# Nanobody design against a Chloroflexota acyltransferase

The starting design was a 126-residue nanobody set against an acyltransferase from Chloroflexota, with all three CDRs in contact. All structures and binding outcomes here were computed, not measured.

Target sequence: MLSVVGDGTFLPFRASLFMTTVMDNSMVAQNTCLQMCVVGRNTFIGAGTTFTDYNLIPTPIRARDGEGQLRPSNRPVMGGCVGHNCRLGSGLIVFPARMIESDVVLVASREQRIIQRDVSYEESDHHWMKAGSLHRRLYPRRGETEVESW

Starting nanobody: QVQLVESGGGSVQAGGSLRLSCAASGNTSDISFMGWFRQAPGKEREGVAALRINTGRKYYADSVKGRFTVSLDNAKNTVYLQMNSLKPEDTALYYCAALDPRKTYGSSRKSKFDYWGQGTQVTVSA

Predicted starting complex, target first:
């Protein structure tokens, strides 16, 4: 489906990829819909998670640039971007053009099914999970000292 | 710029309660995540409780679950930490912190949270 899949990546039944790149050693679980997305290495996306790619009210899709500023994309459709070493739960709905930073863990719940904004490493759920320290930070920001304390 | 002002710290006997407040002022519209951290003498700073602003999702350290409650008053841009059943091991300097997603993509960002308060002391005597 006009998609690129890296080595060692697992796509079980009913994973749907359209105009999407999934890098090496990742998993896109069952019934997960990825349209116009980029997914980094060593990333798990839980079953039934959807990255939407257009606004139902046809306002411009806005995305953050390298300076962190929201800019209109001048495109009617745009998927999401997931970094490396991410763990995304099942049944999430991510809004168009949202970015999930590398090393982020998102657990789905009643309070966290709709991901309306970009998600940074500091917002990751693993910081608050009992075994969360086992999820090591592998992709710190450029120029950042690799400090494990949060 | 955002400023964070903590209040409500003090001394209390074990089993007592305190309520900390963190009032945010300035350009707060994009703040996505606010939390409470603490640092006891000789220990590293640790997360206590936090809240994702747009969903209301709450987080607690295992050591405080069932005893502490974080909440948000959107109208006042204030995050609260209700601390019940306090123990001597809760004695620490408590900090409020906030995350500005506009700064996540900057090439020179070095701290994990963008704004920190000055801290408020909580002392729990046996």
């Amino acid at each position: 489906m006009l998609s690129v899949v890296g080595d060692g990546t697992f796509l079980p039944f009913r994973a749907s990829l359209f105009m999407t790149t999934v890098m090496d050693n990742s998993m896109v679980a069952q019934n997960t819909c990825l349209q116009m997305c980029v997914v980094g290495r060593n990333t798990f996306i839980g079953a039934g998670t959807t990255f939407t790619d257009y606004n139902l009210i046809p306002t411009p899709i806005r995305a953050r640039d390298g300076e962190g500023q929201l800019r209109p994309s001048n495109r009617p459709v745009m998927g999401g971007c997931v970094g490396h070493n991410c763990r995304l739960g099942s049944g999430l709905i991510v809004f168009p053009a949202r970015m999930i930073e590398s090393d982020v863990v998102l657990v789905a719940s009643r309070e966290q099914r709709i991901i309306q904004r970009d998600v940074s490493y500091e917002e990751s759920d693993h910081h608050w999970m009992k075994a969360g320290s086992l999820h090591r930070r592998l992709y710190p920001r450029r120029g950042e000292t690799e400090v494990e304390s949060w | 710029q955002v400023q964070l002002v903590e209040s409500g710290g003090g001394s209390v006997q074990a089993g007592g309660s305190l309520r900390l407040s963190c009032a945010a002022s300035g350009n707060t519209s994009d703040i996505s995540f606010m939390g409470w951290f603490r640092q006891a003498p000789g220990k590293e700073r640790e997360g206590v409780a936090a809240l994702r602003i747009n969903t209301g999702r709450k987080y607690y350290a295992d050591s405080v679950k069932g005893r502490f409650t974080v909440s948000l008053d959107n109208a006042k841009n204030t995050v609260y930490l209700q601390m019940n059943s306090l123990k001597p091991e809760d004695t620490a300097l408590y900090y409020c912190a906030a995350l500005d997603p506009r700064k996540t993509y900057g090439s020179s960002r070095k701290s994990k949270f963008d704004y920190w308060g000055q801290g408020t002391q909580v002392t729990v005597s046996a």

Numbering runs sequentially along each chain rather than following an antibody scheme. The nanobody sat over an acidic, helical stretch of the target containing E122, E123 and D125. Its CDR1 met target E123, while CDR2 spanned target Q112, D125 and W128. CDR3 reached target E122 and W150, and framework residue F37 also lay against that tryptophan.

## Trial 1: R57K

Binder R57, in CDR2, hydrogen-bonded to target S109 and packed against E111. With lysine there, predicted affinity was essentially unchanged. K57 rested on target Q112 and formed a salt bridge with D125, apparently an even trade. The starting design remained the current lead.

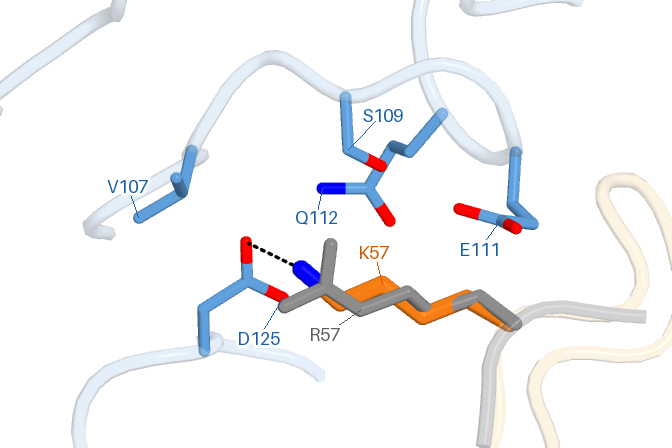
R57K near target S109, E111, Q112 and D125, with the old side chain gray, the new one orange and target residues blue. In every panel, a dashed line is a polar contact in that particular model; the text counts only contacts that most of the models share.

## Trial 2: F113E

In CDR3, binder F113 lay against target E122 and W150. The replacement ranked far lower and was dropped. No reliable pose emerged, but glutamate would plausibly remove nonpolar cover from the tryptophan and bring negative charge beside E122.

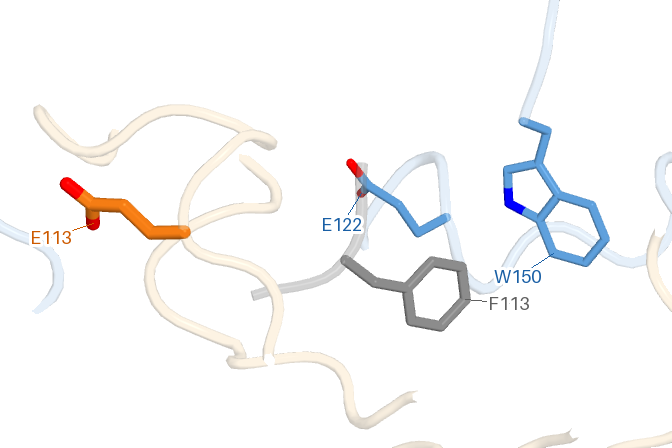
F113E overlaid on the earlier design's pose, with target E122 and W150.

## Trial 3: Y59M

Binder Y59, in CDR2, hydrogen-bonded to target Q112 and D125 and packed on D125 and W128. Predicted affinity decreased with methionine, so tyrosine stayed. The binding geometry was uncertain, though losing both ring and hydroxyl was a likely cause.

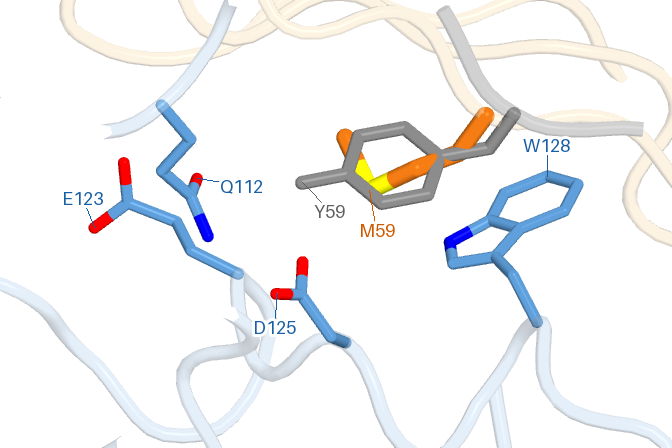
Y59M beside target Q112, D125 and W128.

## Trial 4: R52N + R102G

Binder R52, in CDR2, formed salt bridges with target E123 and D125 and hydrogen bonds to Q112 and the E123 backbone. CDR3's R102 only grazed target R64, E67 and G68. The pair was predicted to bind far more weakly and was discarded. It could not be placed reliably; losing R52's polar network seemed the likelier cause, although neither replacement was isolated.

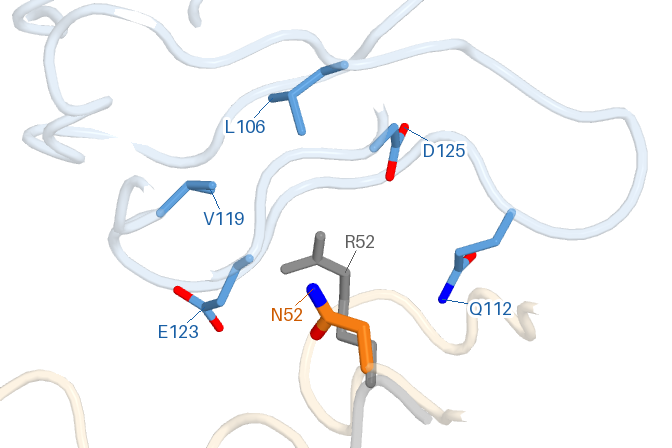
R52N with target Q112, E123 and D125.

## Trial 5: F33Y + Y59R

Binder F33, in CDR1, rested on target E123, while binder Y59 linked target Q112, D125 and W128. This variant ranked far lower and was set aside. Without a dependable pose, either the added hydroxyl at 33 or the lost ring at 59 could have been responsible.

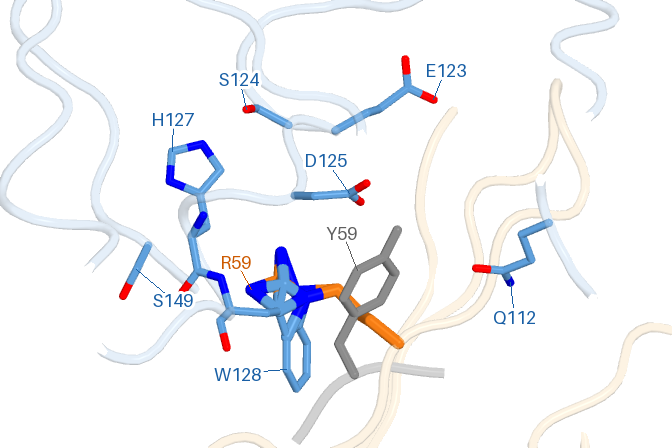
Y59R among target Q112, D125 and W128.

## Trial 6: F33M + T104R

Binder F33 contacted target E123, and CDR3's T104 contacted target S120. Predicted affinity increased, making this the current lead. M33 preserved the E123 packing, while R104 kept S120 and added packing and a salt bridge with target E122. That charge pairing may have outweighed repulsion from nearby target R141, but the gain belonged to the two replacements together.

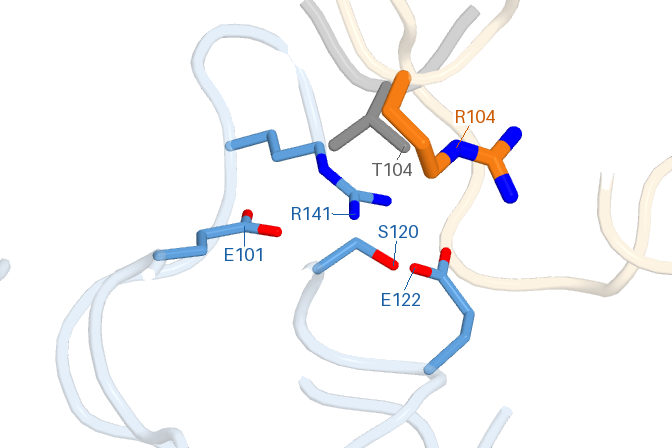
T104R near target S120, E122 and R141.

## Trial 7: R57H + F113H

In the current lead, binder R57 hydrogen-bonded to the backbone of target V107 and packed on Q112, while binder F113 covered target W150. The double histidine variant ranked far lower and was not kept. Both packing contacts survived, but the backbone bond disappeared. That loss, or a more polar ring against W150, could have contributed.

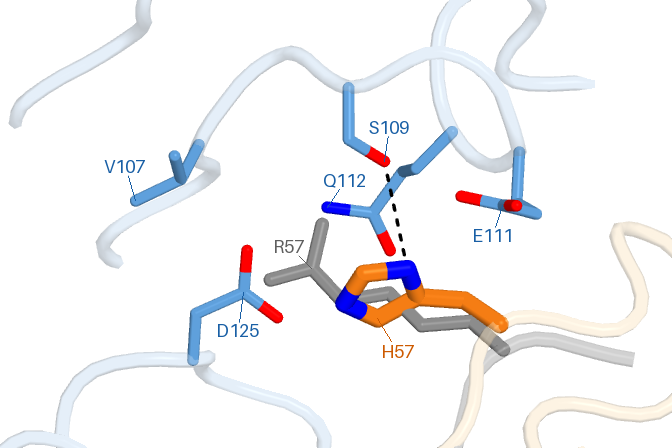
R57H with target V107, Q112 and D125.

## Trial 8: T55P

Binder T55, in CDR2, made only glancing contact with target E111. The proline variant was predicted to bind more weakly, and threonine was retained. P55 packed on target Q112 and I115, and contacts appeared elsewhere, including a hydrogen bond from the binder's I31 backbone to target R117. These gains did not explain the result; proline may have strained the loop.

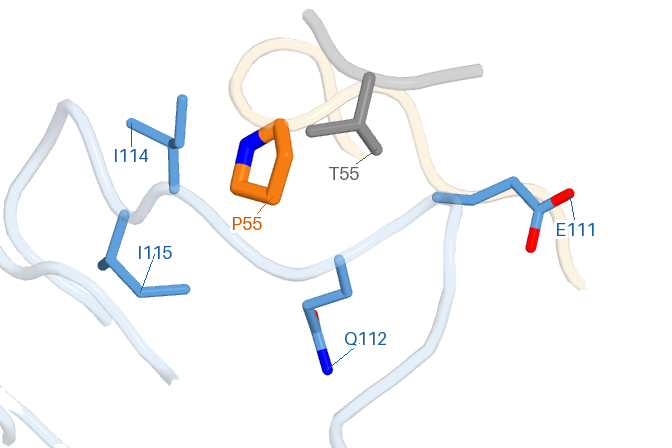
T55P beside target E111, Q112 and I115.

## Trial 9: R104N + S111M

Binder R104 packed on target S120 and paired with E122, while binder S111, also in CDR3, hydrogen-bonded to target R137 and E144. Predicted affinity decreased sharply, and the pair was dropped. Its pose was unresolved. Asparagine could not supply the salt bridge, nor methionine the hydroxyl, so either loss might have mattered.

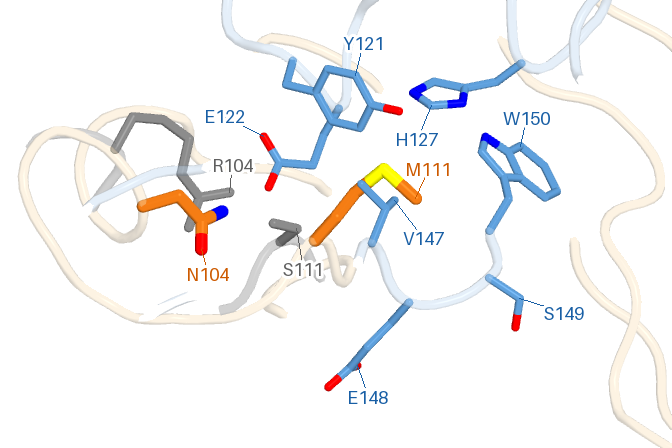
S111M + R104N, with target Y121, E122, H127 and W150.

## Trial 10: K112M

By this point binder K112, in CDR3, only brushed target E122, E148 and W150. Methionine ranked higher and joined the current lead. It packed against target E122, H127 and W150. An uncharged, flexible side chain probably settled against these rings more readily than lysine, whose charge is costly to bury.

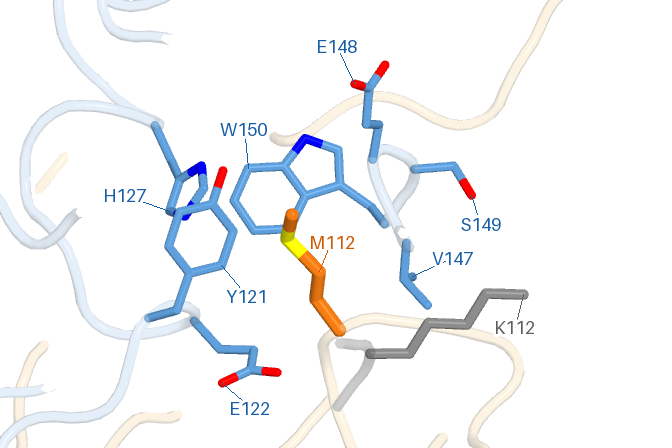
K112M among target E122, H127 and W150.

## Trial 11: S32Y

Binder S32, in CDR1, hydrogen-bonded to target E123. With tyrosine, the design was predicted to bind far more weakly, so serine stayed. No trustworthy pose was obtained; the large ring may have lacked room where a small hydroxyl had fitted.

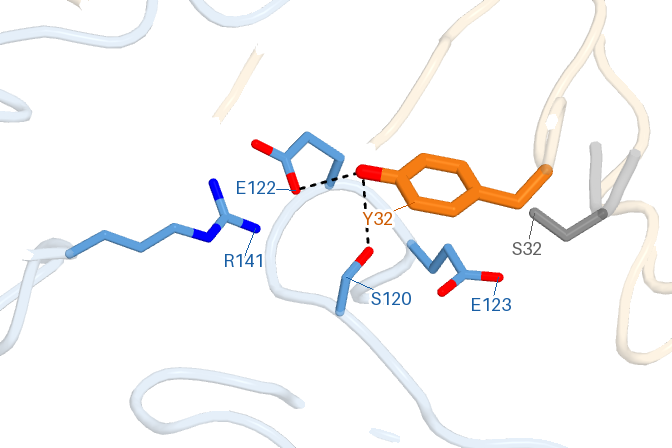
S32Y near target S120, E122 and E123.

## Trial 12: N54L + R57K

Binder N54, in CDR2, lightly touched target Q116 and R117, and binder R57 now only skimmed target S109, E111 and Q112. Predicted affinity increased, and both replacements entered the current lead. L54 packed on target Q116 and R117, plausibly along their aliphatic portions. K57 packed on target E111 and Q112 and formed a salt bridge with D125. R57K alone had been neutral, which pointed toward leucine, although that test used an earlier design.

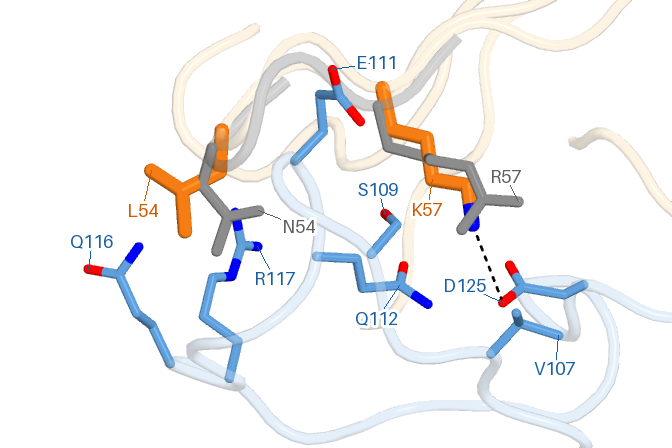
N54L + R57K with target E111, Q112, Q116, R117 and D125.

## Trial 13: Y59W

Binder Y59 hydrogen-bonded to target D125 and lay against D125 and W128. Tryptophan ranked far lower and was rejected. W59 still touched target W128 but lost D125 entirely, suggesting that a larger aromatic ring could not reproduce tyrosine's fit and hydroxyl placement.

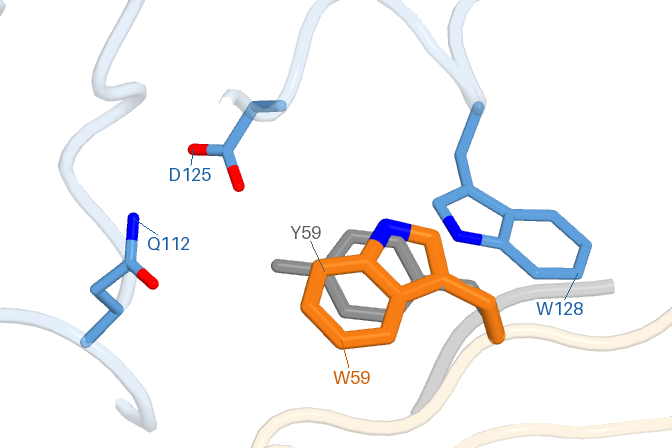
Y59W beside target Q112, D125 and W128.

## Trial 14: R52S

Binder R52 hydrogen-bonded to target Q112 and the E123 backbone, packed on E123 and paired with D125. Serine brought a large decrease in predicted affinity, so arginine remained. S52 made no persistent target contact. Binder L54 also lost target Q116, and framework W116 lost target W150, suggesting that the long, charged arginine helped seat the wider interface.

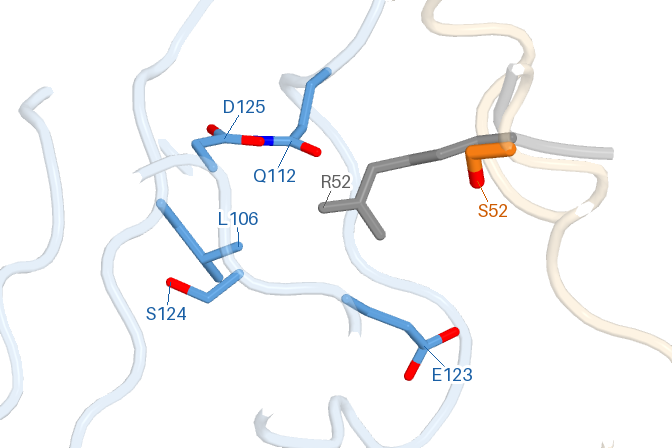
R52S with target Q112, E123 and D125.

## Trial 15: D30E + A50W

Binder D30, in CDR1, was in marginal contact with target R117, while CDR2's A50 packed on target W128. The variant was predicted to bind far more weakly and went no further. E30 gained a salt bridge with target R64, the binder's S29 backbone hydrogen-bonded to target R117, and W50 still met W128. These contacts left the drop unexplained, though tryptophan's bulk was a possible cause.

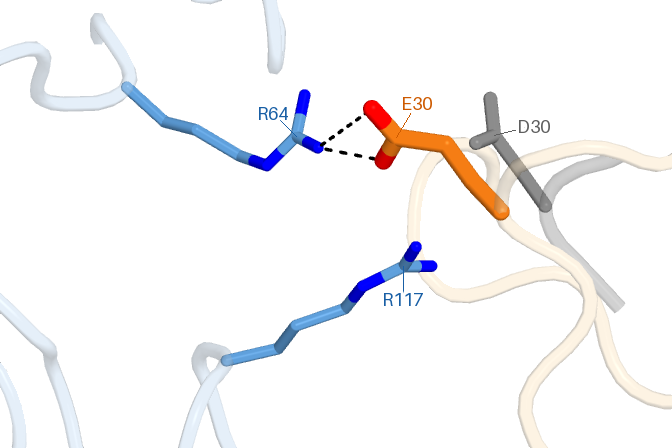
D30E near target R64 and R117.

## Trial 16: Y59F + Y105D

Binder Y59 engaged target D125 and W128, while CDR3's Y105 rested on target E67 and G68. Together the replacements ranked lower, leaving the current lead unchanged. F59 kept its packing but lost the D125 hydrogen bond, and D105 had no lasting contact, perhaps repelled by target E67. Their separate costs were unknown.

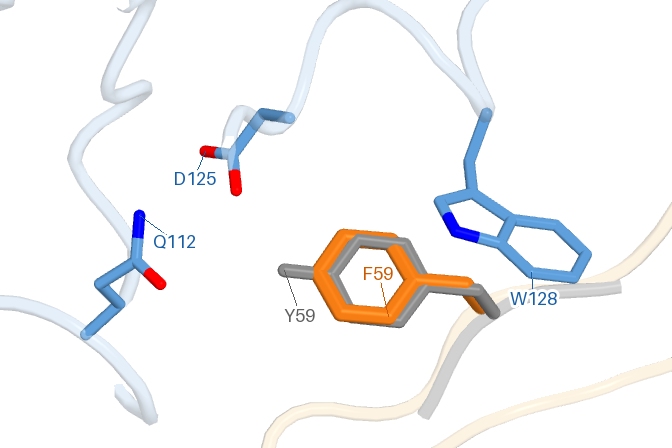
Y59F with target Q112, D125 and W128.

## Trial 17: L54V + F113I

Binder L54 packed on target Q116 and R117, and binder F113 on target W150. Predicted affinity held about level, and neither replacement was adopted. V54 and I113 kept the same partners, suggesting that other nonpolar side chains could serve. Elsewhere, binder R104 gained a hydrogen bond to target S120 and binder M112 reached target Y121, while binder W116 lost target W150.

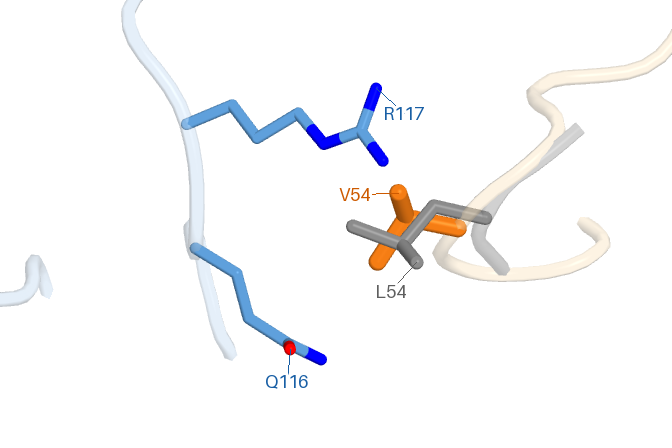
L54V beside target Q116 and R117.

## What the predictions favored

The best design came from trial 12 and carried F33M + N54L + R57K + T104R + K112M. It ranked far higher than the start, with a confidently modelled interface.

Final nanobody: QVQLVESGGGSVQAGGSLRLSCAASGNTSDISMMGWFRQAPGKEREGVAALRILTGKKYYADSVKGRFTVSLDNAKNTVYLQMNSLKPEDTALYYCAALDPRKRYGSSRKSMFDYWGQGTQVTVSA

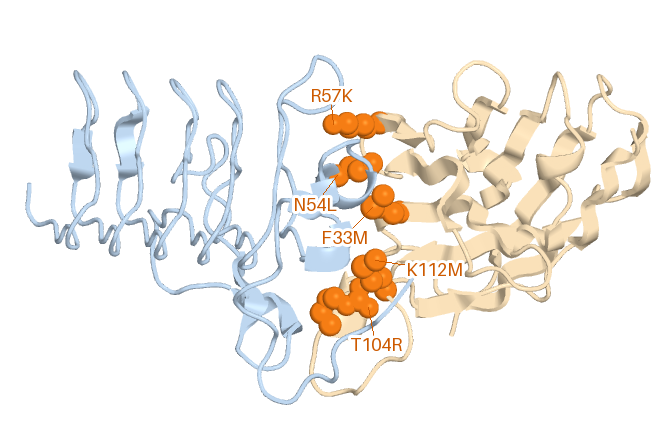
The final complex, with the target pale blue, the binder pale orange and side chains differing from the start as orange spheres.

The predictions favored positive charge and hydrogen-bond donors facing the target's acidic E122, E123 and D125. On the binder, R52 and Y59 engaged D125, small S32 bonded to E123, and R104 and R109 paired with E122. Lysine or arginine suited position 57. Every variant that replaced S32, R52 or Y59 ranked lower.

Around this polar center, the predictions favored nonpolar packing. Binder F37, M112, F113 and W116 gathered around target W150, binder A50 and Y59 met target W128, and binder leucine or valine at 54 lay along target Q116 and R117.

The replacements to avoid were shortening binder R52, exchanging Y59, adding bulk at 32, and placing proline at 55 or acid at 113. Histidine at 57 and 113, tryptophan at 50 and aspartate at 105 were also suspect, though tested only in pairs. Extra contacts alone did not ensure higher predicted affinity.